Mutating a nanobody against a DUF4087 domain-containing protein

The starting design was a 112-residue nanobody that sat against strands and loops of a DUF4087 domain-containing protein from Alphaproteobacteria, mainly through CDR2 and CDR3. All structures and binding outcomes here were predicted by computer, not measured.

Target (possibly one domain of the protein): MPGLSILFFLLASPLETRCGWLDNPSPANWWLTDRDGEWVLMLQGAHDRNGFIDAPWDTGAGDWVETNGSYGYGCGCFIGSVDPATGWATSVIRVQPLPLAQCRQDPALPPR

Starting nanobody: EVQLVESGGGLVQAGGSLRLSCVASGIAISKLILAWYRQPPGNERDWVATIHRDETFYADSVKGRFTVSRDNAKNTLYLQMNSLEPEDTATYYCWDMRTDIWGQGTLVTVSS

Numbering is sequential along each chain, not by an antibody scheme. In CDR2, H52 lay against target V40, L43 and G87, and F57 covered target L43, G45 and A46, while R53 and E55 supplied polar contacts. In CDR3, W95 rested on target P25 and S26, M97 on target N29, W31 and L43, and R98 paired with target E38. Framework W47 leaned on target Q44 and G45. This design was the first baseline, meaning the best so far, and each round mutated the baseline nanobody.

Round 1 was H52→S, replacing the ring that lay against target V40, L43 and G87. Predicted binding was greatly reduced, and the nanobody could not be placed with confidence. Serine was probably too small and polar to cover that hydrophobic patch.

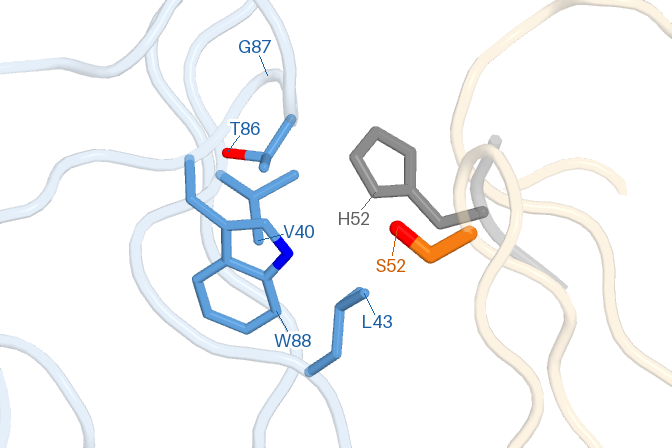
H52→S laid onto the baseline pose near target V40, L43 and G87, with the old side chain gray, the new one orange and target residues blue. Only one of the repeated predictions is pictured each time, with dashes for its possible hydrogen bonds; the text goes by what most predictions agree on, which may be fewer bonds.

Round 2 combined H52→A + F57→T + M97→I, changing three side chains that all touched target L43. The modelled interface deteriorated badly, leaving no reliable pose. Losing two rings plausibly removed too much packing surface, though no single mutation could be blamed.

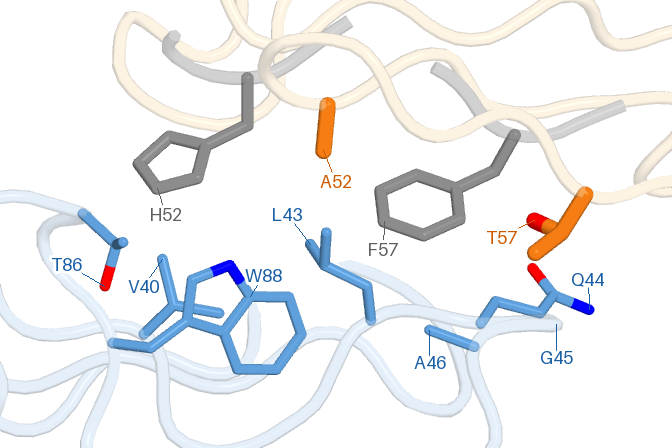
F57→T and H52→A, with target V40, L43, G45 and A46.

Round 3 tried R53→S, where the arginine had hydrogen-bonded to the backbone of target P84. This was computed to be unfavorable. Serine only grazed target T86, and binder H52 lost its packing on target V40 and G87, as did binder W95 on target S26. New contacts elsewhere, including a hydrogen bond from binder Y37 to target Q44, did not compensate. Arginine's reach may have helped seat CDR2.

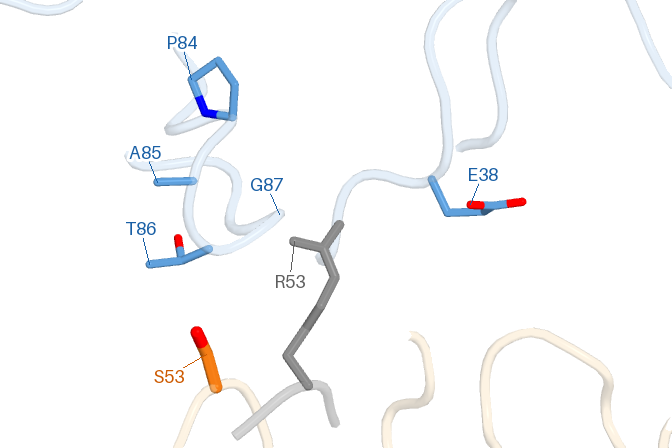
R53→S beside target P84, A85 and T86.

In round 4, E55→Q altered the residue that formed a salt bridge with target R49 and a hydrogen bond with target W88. Predicted binding was sharply reduced, and no dependable pose emerged. Glutamine is about the size of glutamate but neutral, which suggested that the negative charge mattered.

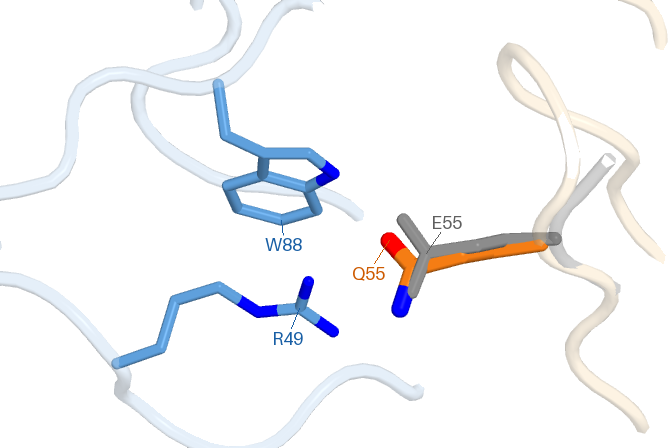
E55→Q laid onto the baseline pose, with target R49 and W88.

Round 5 made R98→N, replacing the salt-bridge partner of target E38. The modelled interface improved greatly, and this became the baseline. Asparagine only brushed target W31 and E38, while binder I33 gained packing on target L43. An exposed salt bridge often barely repays the cost of shedding water and fixing a flexible side chain, and removing the arginine may have let the nanobody settle better.

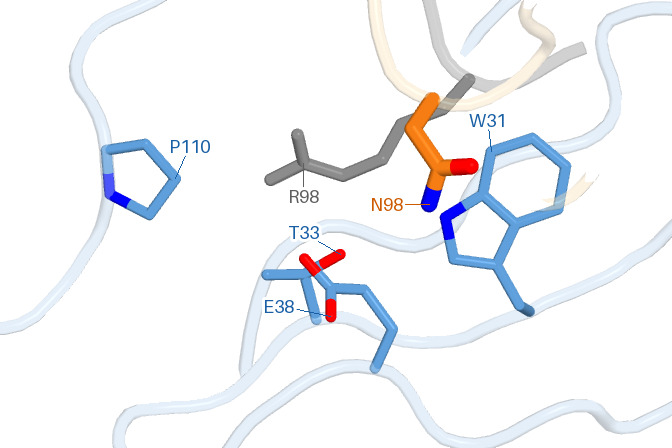
R98→N near target W31 and E38.

Round 6 tested M97→Q, where methionine now lay against target N29 and W31. It was computed to be strongly unfavorable. Glutamine kept contact with target W31 and made hydrogen bonds to target T33 and R112, but the pose shifted. Binder I33 and H52 came off target L43, and binder F57 off target G45. The polar side chain apparently encouraged an arrangement that sacrificed central packing.

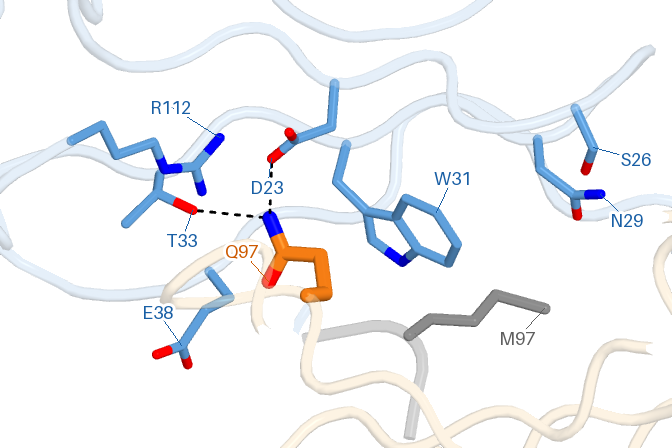
M97→Q with target N29, W31, T33 and R112.

Round 7 made M97→L at the same contact with target N29 and W31. Predicted binding was greatly reduced. Leucine touched both residues too, so the contacts did not explain the drop.

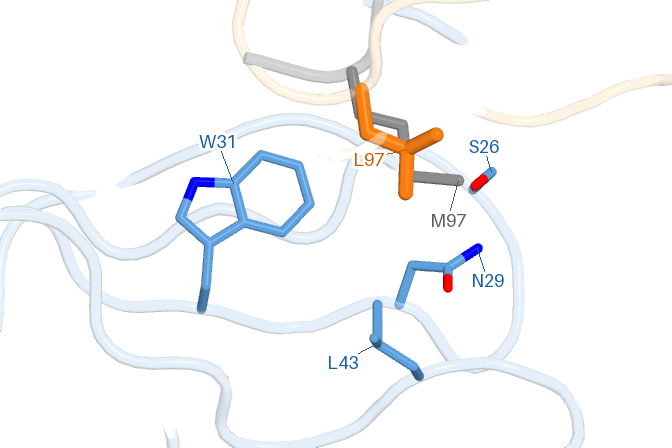
M97→L with target N29, W31 and L43.

Round 8 combined L32→S + M97→L + N98→F. Binder L32 had no steady target contact, M97 touched target N29 and W31, and N98 skimmed target W31 and E38. Predicted binding was improved, and all three mutations entered the baseline. Phenylalanine packed against target W31 and E38, leucine kept methionine's partners, and serine made no lasting contact. Since leucine alone had hurt, one or both of the others evidently compensated. An aromatic ring against tryptophan was the likelier explanation, but it was not isolated.

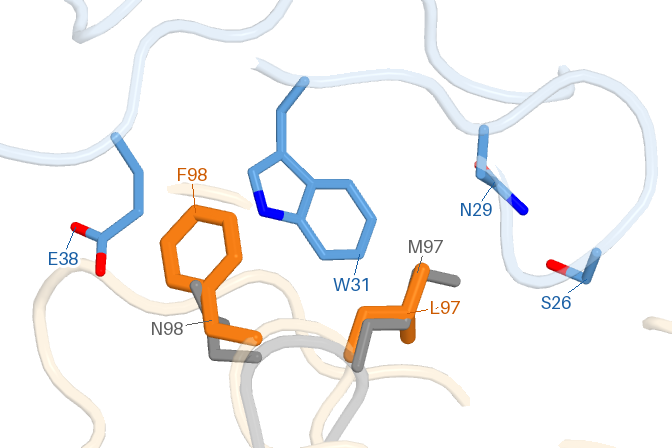
M97→L and N98→F, with target N29, W31 and E38.

Round 9 was H52→Y + E55→D + F98→R. The histidine had covered target V40, L43 and G87, the glutamate held target R49 and W88, and the phenylalanine lay on target W31 and E38. The modelled interface deteriorated. All three replacements kept those partners, and tyrosine added packing on target W88 and a hydrogen bond to the target G87 backbone. The contacts thus showed no clear loss, although round 5 made the arginine a suspect.

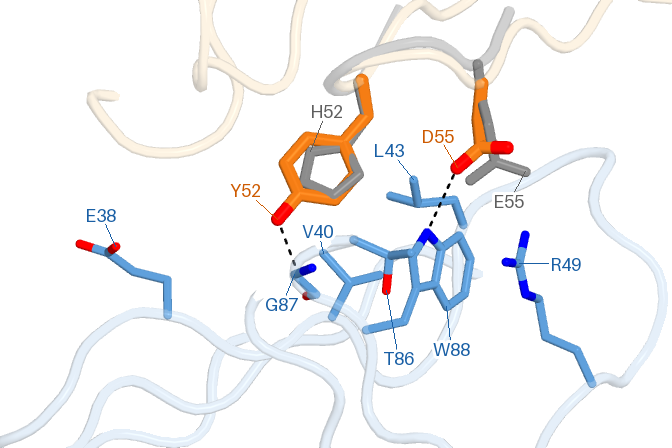
H52→Y and E55→D, with target V40, R49, G87 and W88.

Round 10 tried A28→I, at a CDR1 position with no stable target contact. Predicted binding was essentially unchanged, and the baseline kept alanine. Isoleucine also stayed clear of the target, presumably leaving its extra bulk nothing to act on.

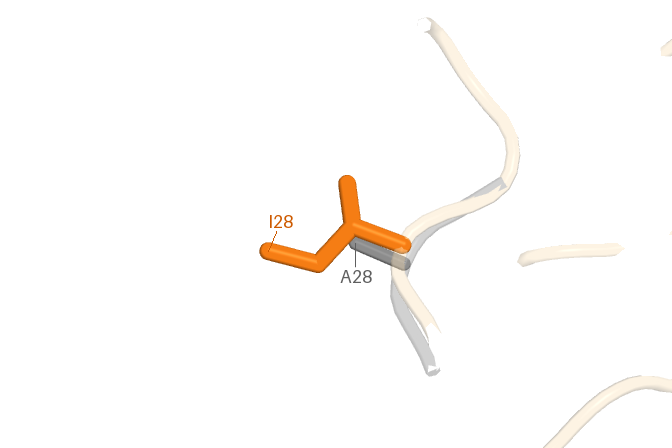
A28→I, with no target residue close enough to draw.

Round 11 brought R53→K + L97→V + F98→E. The arginine had bonded to the backbone of target P84 and A85 and rested on target T86, while the CDR3 pair covered target N29, W31 and E38. The set was computed to be highly unfavorable, and its placement was uncertain. Repulsion between the new glutamate and target E38 was one possible cause, alongside the shorter reach of the other two replacements.

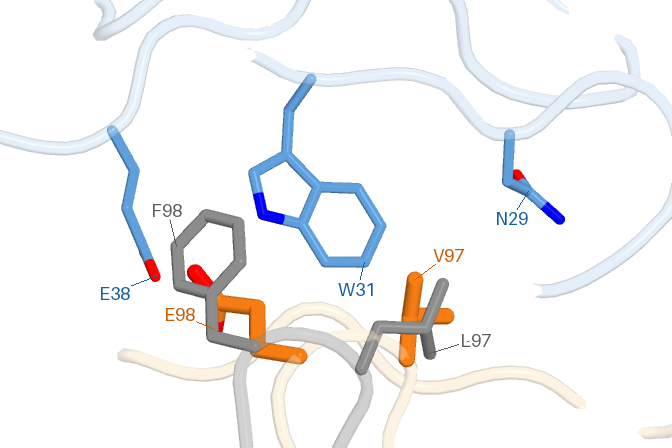
L97→V and F98→E, with target N29, W31 and E38.

In round 12, F57→N replaced the ring lying over target G45 and A46. Predicted binding was reduced. Asparagine kept both contacts and added a hydrogen bond to the target A46 backbone. Small residues leave a loop's backbone open to a flat ring, and that cover was probably worth more than the new bond.

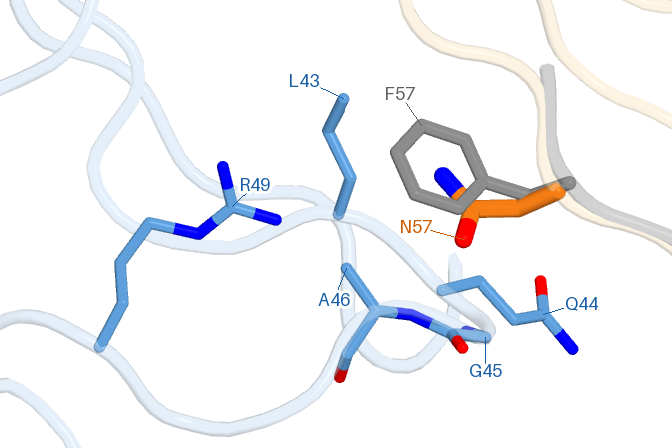
F57→N beside target G45 and A46.

Round 13 combined L34→V + L97→M + F98→R. Binder L34 made no steady target contact, while the other two covered target N29, W31 and E38. The modelled interface deteriorated severely. Methionine additionally reached target L43 and arginine formed a salt bridge with target E38, but binder positions 98 and 33 both lost target W31, and binder H52 lost target G87. Uncovering the tryptophan was a plausible cause, though the valine might have acted indirectly.

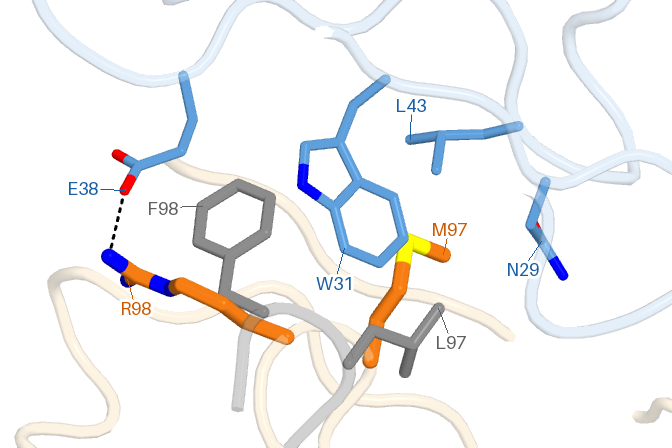
L97→M and F98→R, with target N29, W31, E38 and L43.

Round 14 made E55→D + T56→I + F98→R. The glutamate had engaged target R49 and W88, the threonine had no regular partner, and the phenylalanine touched target W31 and E38. Predicted binding was greatly reduced, with no trustworthy pose to inspect. Aspartate's shorter reach and the loss of the ring could both have contributed, and the isoleucine's share was unknown.

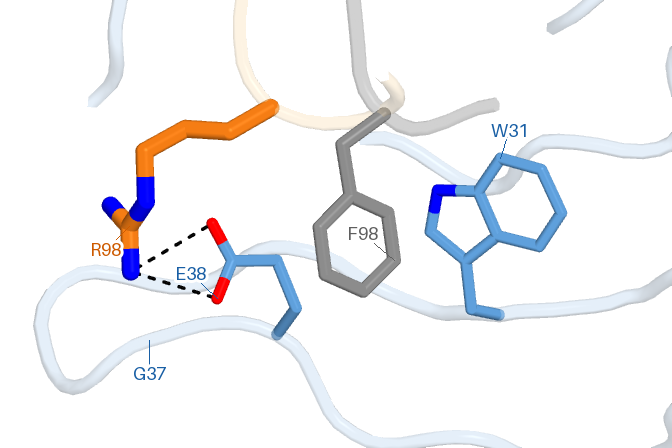
F98→R near target W31, G37 and E38.

Round 15 tested F57→T, at the contact with target G45 and A46. This was computed to be very unfavorable, and the nanobody found no convincing placement. Like asparagine, the short, branched threonine probably could not stand in for a broad ring.

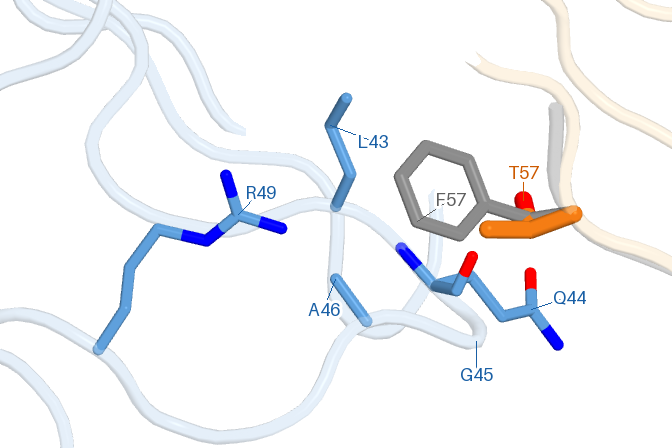
F57→T laid onto the baseline pose, with target L43, G45 and A46.

Round 16 was I33→P + F57→E + L97→I. The old residues had touched target W31 and L43, target G45 and A46, and target N29 and W31, respectively. The modelled interface deteriorated sharply, and no pose was credible. Proline may have distorted the backbone, while glutamate put a charge where a nonpolar ring had been, but the effects could not be separated.

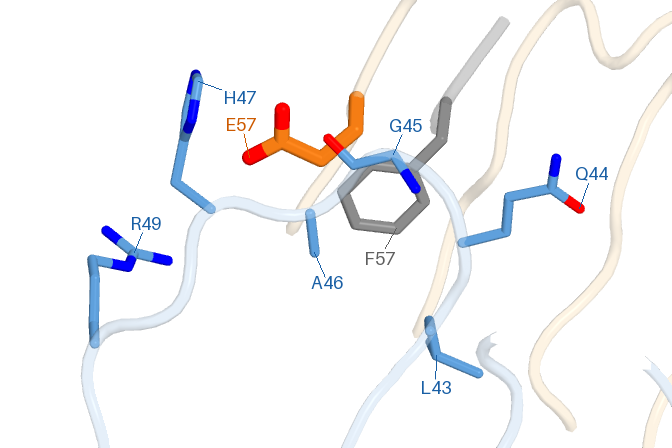
F57→E with target G45, A46 and R49.

Round 17 combined H52→Y + L97→M + D100→G. The histidine had lain on target V40, L43 and G87, the leucine on target N29 and W31, and the aspartate had no steady contact. Predicted binding was improved, and all three were carried forward. Tyrosine kept histidine's partners and again added target W88 and a hydrogen bond to the target G87 backbone. Methionine kept leucine's contacts, glycine made none that lasted, and binder Y37 gained a hydrogen bond to target S26. The larger ring, methionine's flexibility or a freer CDR3 backbone could each have helped.

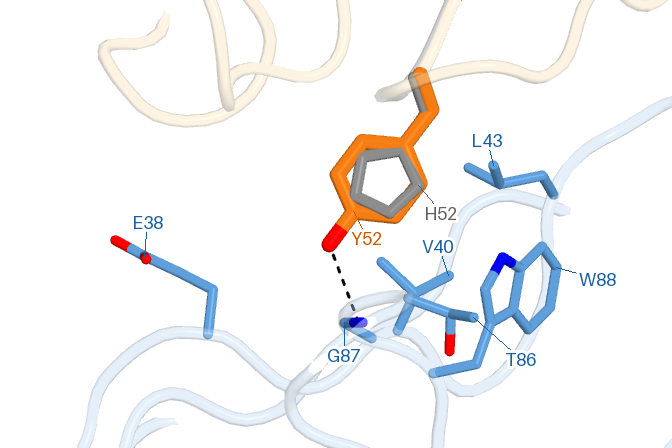
H52→Y with target V40, L43, G87 and W88.

Round 18 made F98→R alone, replacing the ring on target W31 and E38. Predicted binding was greatly reduced. Arginine formed the salt bridge with target E38 but no longer packed on target W31, suggesting that covering the tryptophan was worth more than pairing the charge.

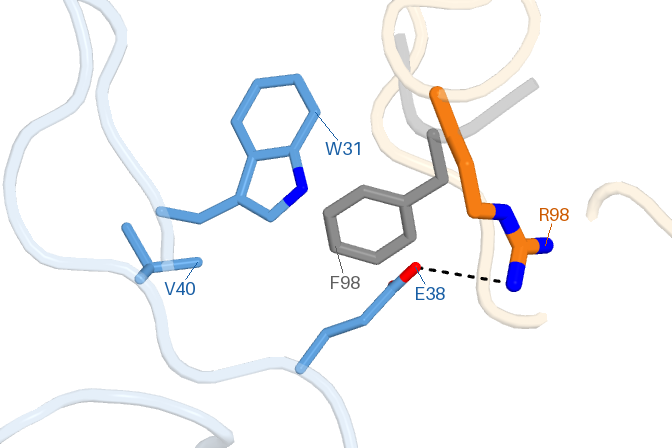
F98→R with target W31, E38 and V40.

The best design overall came from round 17 and differed from the start by L32→S + H52→Y + R98→F + D100→G, with position 97 back at methionine. Its interface was modelled with confidence, and predicted binding was greatly improved over the start.

Final nanobody: EVQLVESGGGLVQAGGSLRLSCVASGIAISKSILAWYRQPPGNERDWVATIYRDETFYADSVKGRFTVSRDNAKNTLYLQMNSLEPEDTATYYCWDMFTGIWGQGTLVTVSS

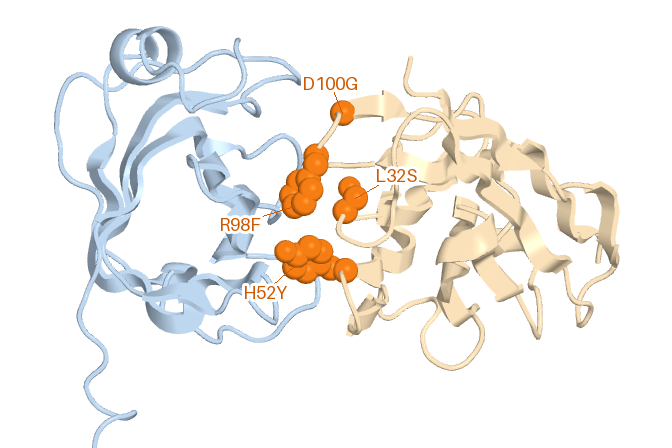
The whole final complex, with the target pale blue, the binder pale orange and side chains that differ from the start as orange spheres.

The predictions favored a binder that covered target W31, V40, L43 and the G45–A46 loop with large, mostly nonpolar side chains. On the nanobody, that meant phenylalanine at 57 and 98 and a ring at 52, where tyrosine reached further than histidine but was never tested alone. Methionine beat leucine and glutamine at 97 in direct comparisons. The favored polar anchors were binder E55, facing target R49 and W88, and binder R53, reaching the backbone around target A85. Binder I33, Y37, W47 and W95 completed the interface, though none was mutated by itself.

The predictions argued against small or polar replacements for the rings at binder 52 and 57, shortening 53 to serine, neutralizing 55, and placing arginine at 98, however inviting target E38 looked. New hydrogen bonds and salt bridges did not pay when they came at the expense of hydrophobic packing.